# Side-chain changes at the interface of a minibinder and a BrnT family toxin

The surface covered by the binder was a largely helical face of a BrnT family toxin from Sphingomonadales, where leucine, methionine and phenylalanine side chains formed a hydrophobic patch bordered by charged residues. The 72-residue minibinder laid two helices across it.

Target sequence: MEVLMTVFQPVSHSSDRVMAVLVAGLELEFGRGAAEALAQRFIAAEECDFTWDARDQERWLGAYEAPGDSDFELDRVAIIGFLDRQWFVAVCIVDGDGMAHGMIGRRTFSNEQGARKAFVTQR

Starting binder sequence: MDVSGMTIAELEEDLKILDVWLRLTRELRAAYEKAQKEKGEDHSDDIRRLEQIEKKLLRWIRIYEKQLAKLQ

Modelled complex:
Amino acid sequence: MEVLMTVFQPVSHSSDRVMAVLVAGLELEFGRGAAEALAQRFIAAEECDFTWDARDQERWLGAYEAPGDSDFELDRVAIIGFLDRQWFVAVCIVDGDGMAHGMIGRRTFSNEQGARKAFVTQR
Amino acid sequence: MDVSGMTIAELEEDLKILDVWLRLTRELRAAYEKAQKEKGEDHSDDIRRLEQIEKKLLRWIRIYEKQLAKLQ
Repeated sequence: MEVLMTVFQPVSHSSDRVMAVLVAGLELEFGRGAAEALAQRFIAAEECDFTWDARDQERWLGAYEAPGDSDFELDRVAIIGFLDRQWFVAVCIVDGDGMAHGMIGRRTFSNEQGARKAFVTQR
Repeated sequence: MDVSGMTIAELEEDLKILDVWLRLTRELRAAYEKAQKEKGEDHSDDIRRLEQIEKKLLRWIRIYEKQLAKLQ
């Protein structure tokens, strides 16, 4: 059984008609482009959530030095996983509750071996 | 999501947008639920997506409000 039974498909902007409707509504209220930066940040944060949720393994990289005075205790965490038929390695910024706050980078690989190599050396 | 470098004005402007976004999300969800109930249309995927967006918007609003209260 190879169907994506319970794996949530990424709700990316390329296939997200609901988000497109909502963004259009925001533009009617606030003007063209007024909400664009916030919407882009929101969508990018969702991509981080999906990547984080798809992790098979984690590797703690150390504390994250947030710009400014952050109240959160944040960590850099390397992850390896499989999403959208590709292996990936990413570095996520994670709080003490295990919530992903952001993603520094994400690389995809056609096979697990390449991803494993990148994962163990990721800084 | 990092709000620690945002000014009070930036936080307030984003909160205005987030509040309207939440209202639109709730309205669109209600419209799909009504269409599903009254017209037999299957909008299950859209409703689930809107529920997800609503939860995330509420989380973002809470974070922004907390930071704003801290700065004031």

All structures and changes in binding described here came from computation rather than measurement. Each mutant was made from, and compared with, the best design so far, termed the baseline.

## The hydrophobic patch and its acidic border

Applied to the starting binder, W21F was predicted to be neutral for binding. In the first helix, Trp21 lay against target Met19, Leu22, Leu26, Ala39 and Phe42. Phenylalanine reached all but Ala39, suggesting that a smaller aromatic ring could cover the patch adequately. Like all mutants that merely matched the baseline, it was not carried forward.

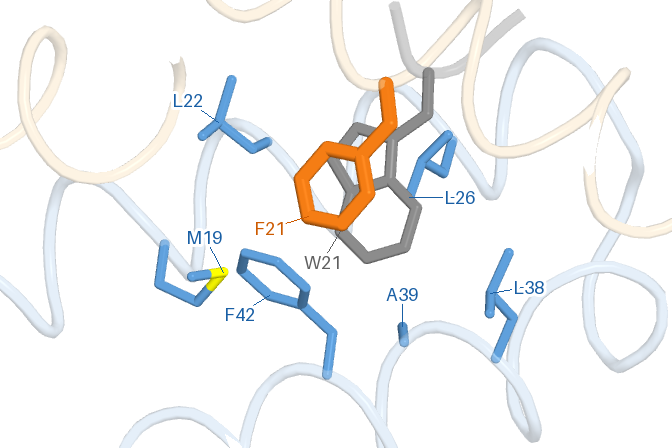
W21F, with the old side chain in gray, the new one in orange, and target residues including Met19, Leu22, Leu26 and Phe42 in blue. Here and below, any dashes link polar atoms that lie close in one sampled model; only those that persist from model to model count as bonds in the text.

In the V20A mutant, the modelled interaction with the target was preserved. Binder Val20 had touched target Leu26, Glu29 and Phe30, whereas alanine reached only Phe30. The extra packing from valine apparently contributed little.

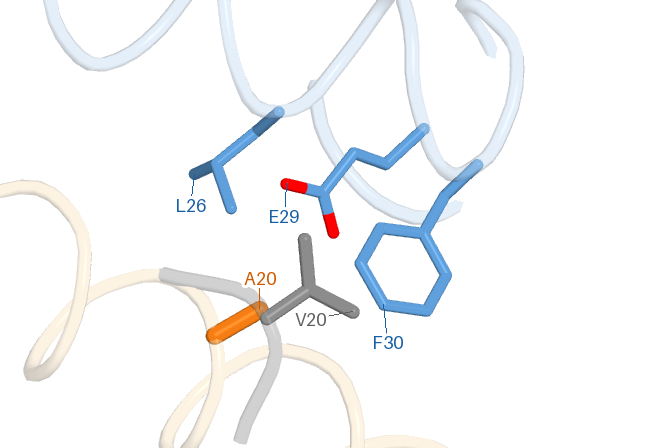
V20A beside target Leu26, Glu29 and Phe30.

The K56S mutant was expected to keep the affinity of the baseline. Lys56, in the binder's second helix, had formed salt bridges with target Glu46 and Asp49. Serine gave these up but stayed against target Phe42 and hydrogen-bonded to Asp49, which, with new contacts elsewhere, may have compensated.

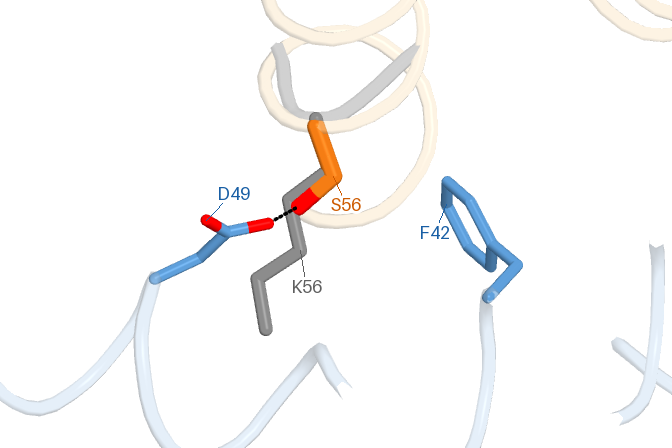
K56S near target Phe42 and Asp49, with the old binder superimposed on the new pose.

D46E+K56S was likewise predicted to be neutral. Binder position 46 kept its contact with target Val18 but lost its salt bridge to Arg17, while binder Ser56 touched only target Phe42. These charge pairs seemed to offer little net benefit in this background.

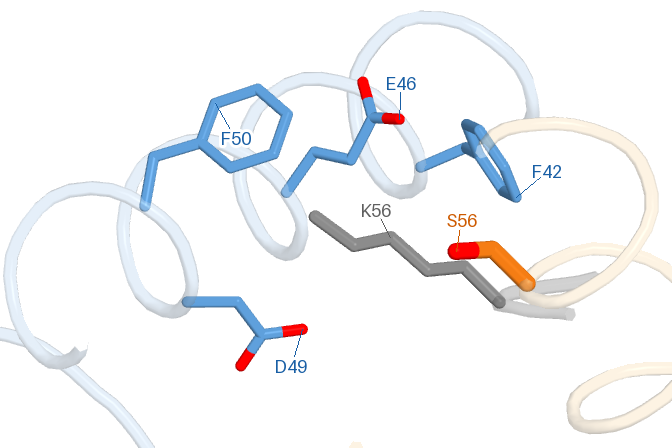
K56S with target Phe42, Glu46, Asp49 and Phe50.

In the W21Y+K56D mutant, the computed interaction was weakened. Binder Tyr21 lacked tryptophan's contacts with target Met19 and Ala39, and binder Asp56 brought a negative charge close to target Glu46 and Asp49. Repulsion was a plausible cause, but so was a polar hydroxyl on the hydrophobic patch, and the two were not separated.

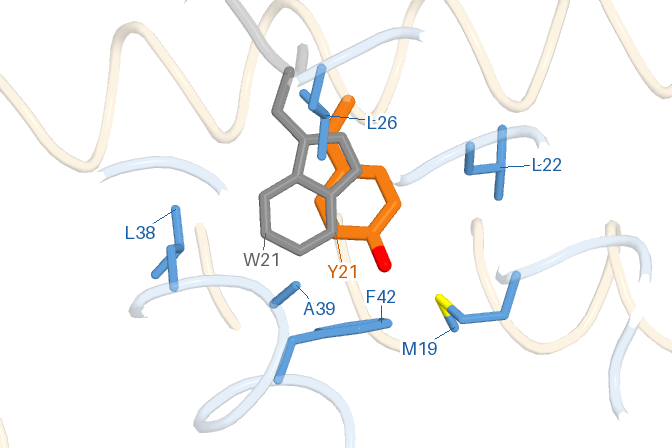
W21Y among target Met19, Leu22, Leu26, Ala39 and Phe42.

The V20F+I53M mutant was predicted to retain the baseline's affinity. Binder Phe20 met the same target residues as valine, while binder Met53 added target Phe42 to its contacts with Met19 and Leu22. Losses nearby, including the salt bridge from binder Arg23 to target Glu29, may have offset the added packing. The starting design remained the baseline.

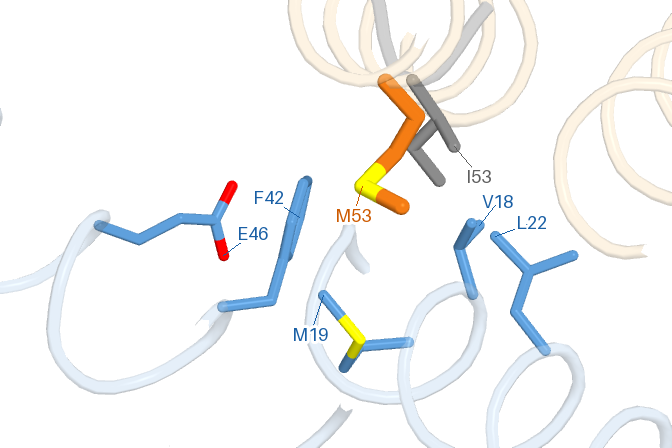
I53M near target Met19, Leu22 and Phe42.

## The second helix and the amino terminus

Applied together, R59K+W60Y was predicted to be beneficial for binding, and it became the baseline. Binder Arg59 had only grazed the target, whereas Lys59 formed a salt bridge with target Asp49 and rested on Met99. Binder Trp60 had lain against target Leu38, Arg41 and Phe42; tyrosine instead contacted Phe42 and Ala45 and hydrogen-bonded to Asp49 and the backbone of Ala45 and Glu46. Binder Met1 also settled against target Arg41, Phe42 and Ala45. Both new side chains appeared to suit the acidic border, although neither could be credited alone.

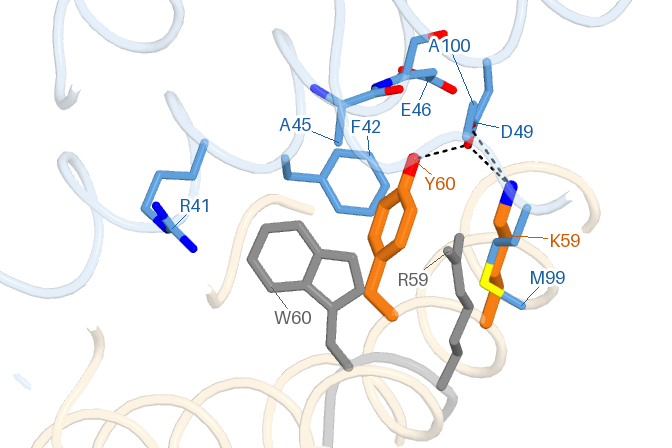
R59K+W60Y with target Arg41, Phe42, Ala45, Glu46, Asp49 and Met99.

In the D2L mutant, the modelled interaction was strengthened, and the change was carried forward. Position 2, in the binder's amino-terminal loop, kept its backbone hydrogen bond to target Arg41. Leucine added packing against the target strand residues Ile93, His101 and Gly102, along with a main-chain hydrogen bond to His101. Replacing a carboxylate with a hydrophobic group probably helped anchor the loop. Elsewhere, binder Gly5 bonded to the backbone of target Pro67, and binder Ile63 and Lys66 reached target Phe72.

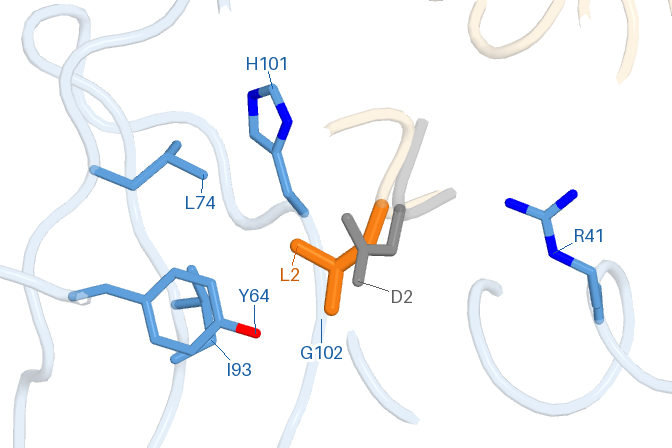
D2L beside target Arg41, Ile93, His101 and Gly102.

Made on this baseline, the K56S mutant was expected to gain affinity, and it was adopted. Serine kept the contact with target Phe42 and lost the salt bridge to Asp49, while the hydrogen bond from binder Tyr60 to the backbone of target Ala45 reappeared. The same change had earlier been neutral. With binder Lys59 and Tyr60 now engaging target Asp49, a lysine at position 56 may have become redundant and crowded its neighbours.

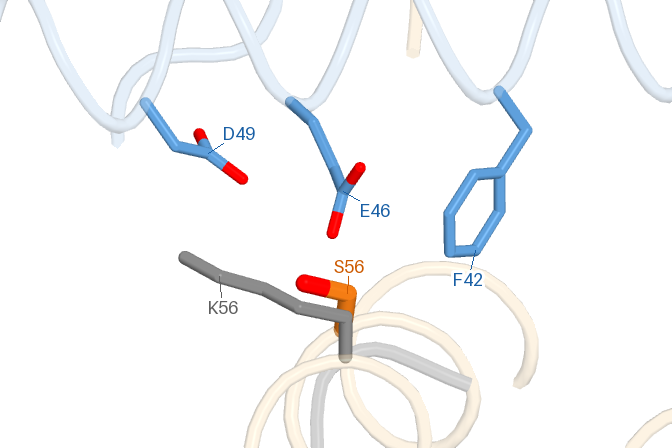
K56S near target Phe42, Glu46 and Asp49.

## Around target Phe42 and Ala45

Y60F was predicted to be detrimental to binding. Without the hydroxyl, the ring lost its hydrogen bonds to target Ala45, Glu46 and Asp49 and lay toward Leu38 and Arg41, much as tryptophan had. Binder Met1 shifted to other partners, giving up its packing with target Arg41 and Ala45 and its backbone bond to His101. Either disturbance could have contributed.

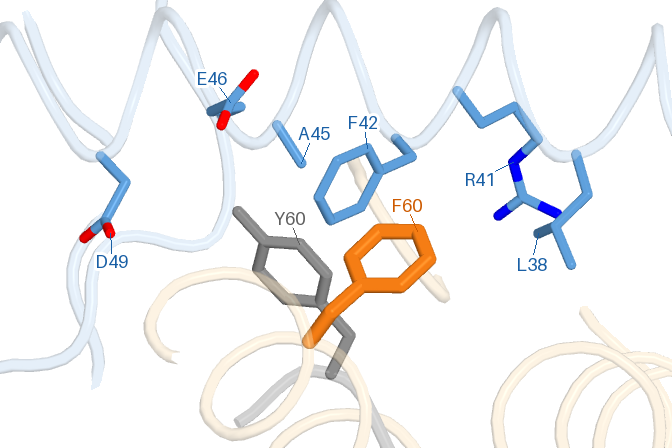
Y60F among target Leu38, Arg41, Phe42, Ala45 and Asp49.

In the L57F+Y60F mutant, the computed interaction was greatly weakened. Binder Phe60 and Met1 rearranged as before, and binder Phe57 touched target Phe42 just as leucine had. Because Y60F alone cost less, the bulkier ring at position 57 probably added to the penalty, although the contacts did not show how.

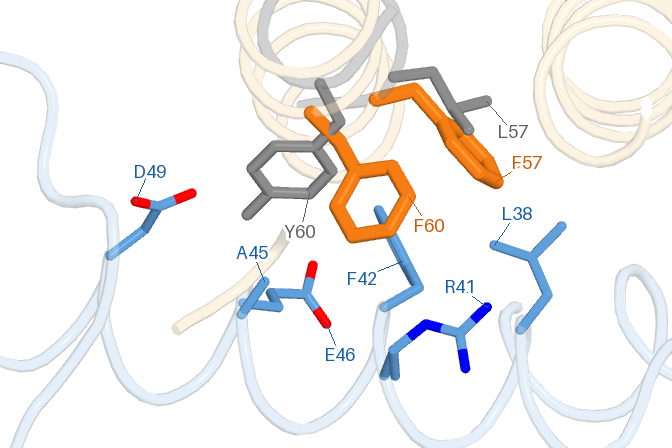
L57F+Y60F with target Leu38, Arg41, Phe42 and Ala45.

The Y60N mutant was expected to keep the affinity of the baseline, and it was not adopted. Asparagine only brushed target Phe42 and Ala45 and made none of tyrosine's hydrogen bonds, so losing those bonds could not by itself explain Y60F. Here binder Met1 kept its hold on target Arg41 and His101, suggesting that phenylalanine had done harm partly by displacing the amino terminus.

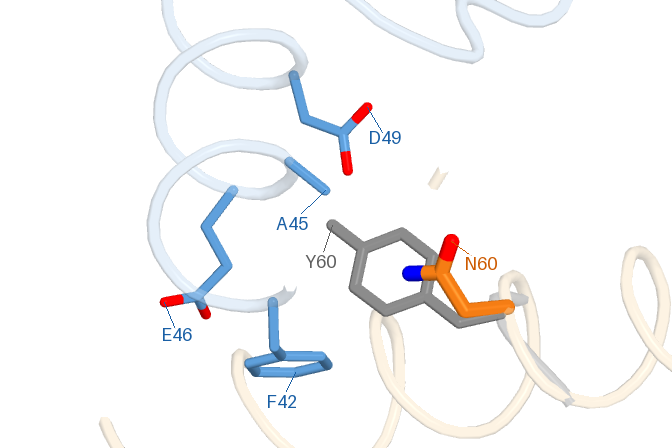
Y60N beside target Phe42, Ala45, Glu46 and Asp49.

## Along the second helix and its flanks

L18I+R49S was predicted to impair binding. Binder Ile18 retained leucine's contact with target Leu38. Binder Arg49, however, had formed salt bridges with target Asp16 and Glu46 and lain against Val18, whereas serine scarcely reached the surface. The lost charge pairs were the likelier cause, though neither change was tested alone.

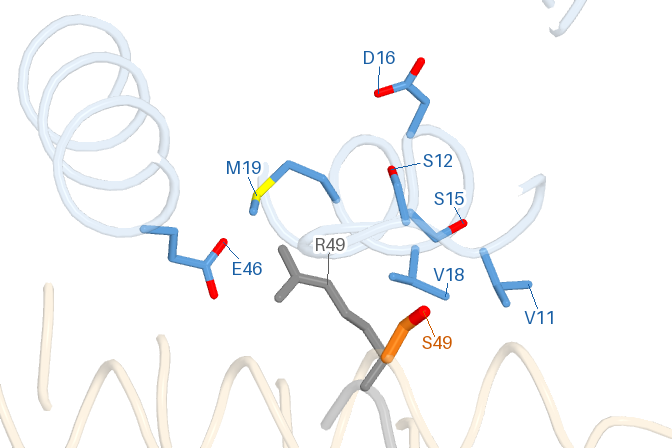
R49S near target Ser12, Ser15, Asp16, Val18 and Glu46.

In the S56K+K59R mutant, which restored two starting residues, the modelled interaction was weakened. Both side chains formed salt bridges with target Asp49, but binder position 59 lost its hydrogen bond to the backbone of target Ala100, and binder Tyr60 lost those to target Ala45 and Glu46. This was consistent with crowding around Asp49, where an extra salt bridge did not appear to repay the disruption.

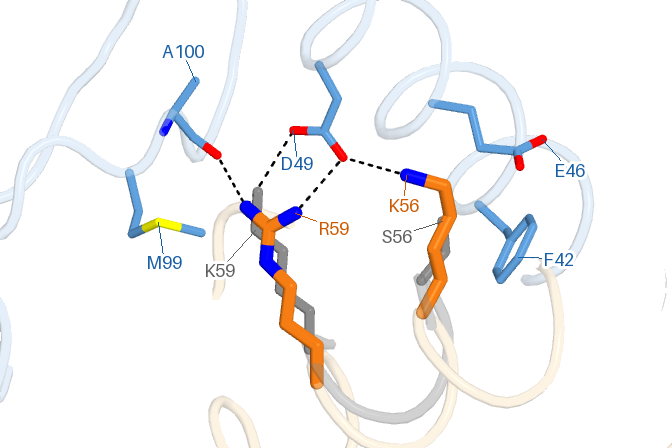
S56K+K59R with target Phe42, Glu46, Asp49, Met99 and Ala100.

The R49Q+Q52N mutant was expected to lose affinity. Binder Gln49 still touched target Val18 and hydrogen-bonded to the backbone of Ser15, but the salt bridges to Asp16 and Glu46 were gone. The shorter binder Asn52 also lost contact with target Phe50. Both mutants lacking binder Arg49 had thus fared worse, pointing to a role for its charge without isolating it.

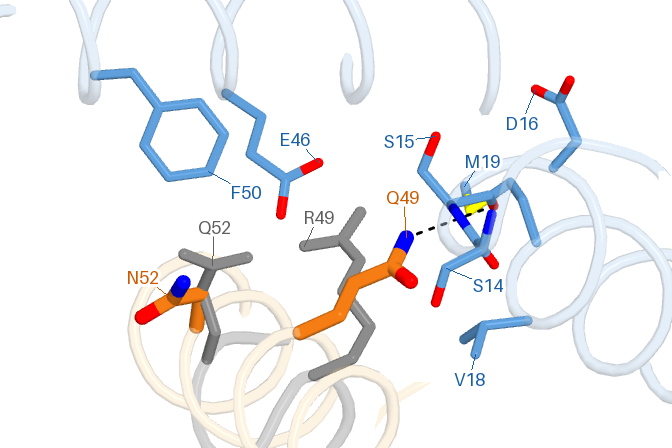
R49Q+Q52N beside target Ser15, Asp16, Val18, Glu46 and Phe50.

G5A+L57Y was predicted to be strongly detrimental. Binder Ala5 lost glycine's backbone bond to target Pro67, and the loop rearranged, with binder Met1 and Leu2 losing hydrogen bonds to target His101 and Arg41, respectively. Binder Tyr57 still touched target Phe42. The loop may have needed glycine's flexibility, and an aromatic ring at position 57 again accompanied a large loss, but the share of each remained unknown.

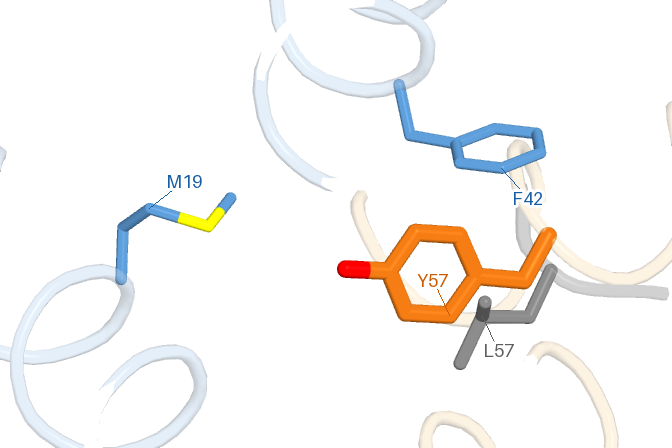
L57Y near target Met19 and Phe42.

## The interface as a whole

The best design overall carried D2L+K56S+R59K+W60Y. It was predicted to bind far better than the starting design, and its interface was modelled with confidence.

Final binder sequence: MLVSGMTIAELEEDLKILDVWLRLTRELRAAYEKAQKEKGEDHSDDIRRLEQIEKSLLKYIRIYEKQLAKLQ

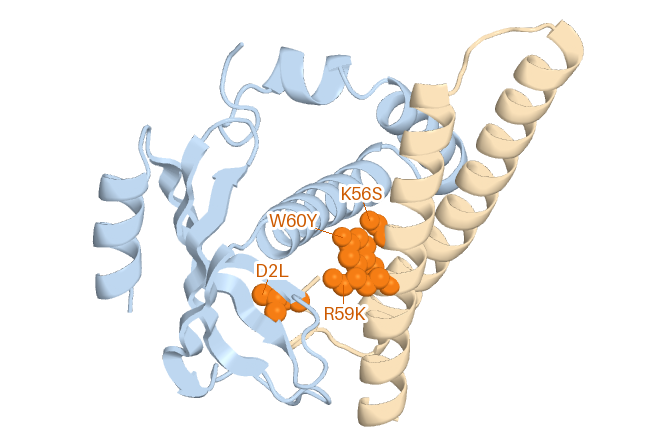
The final complex, with the target in pale blue, the binder in pale orange, and side chains that differ from the start as orange spheres.

The predictions favored a hydrophobic core in which binder Ile17, Trp21, Ile53 and Leu57 covered target Leu22, Leu26, Leu38 and Phe42, with some latitude for nonpolar replacements at binder positions 20, 21 and 53. They also favored leucine at position 2, extending the interface onto the target's strands. Along the acidic border, the preferred arrangement was binder Arg49 facing target Asp16 and Glu46, and binder Lys59 and Tyr60 facing target Asp49, with a small serine beside them at position 56.

The predictions disfavored phenylalanine at binder position 60. On the evidence of combined changes, they also argued against aromatic rings at position 57, an acid at position 56, and the removal of Arg49 or possibly Gly5. Overall, they favored well-placed charges and an undisturbed amino-terminal loop over additional salt bridges or sheer side-chain bulk.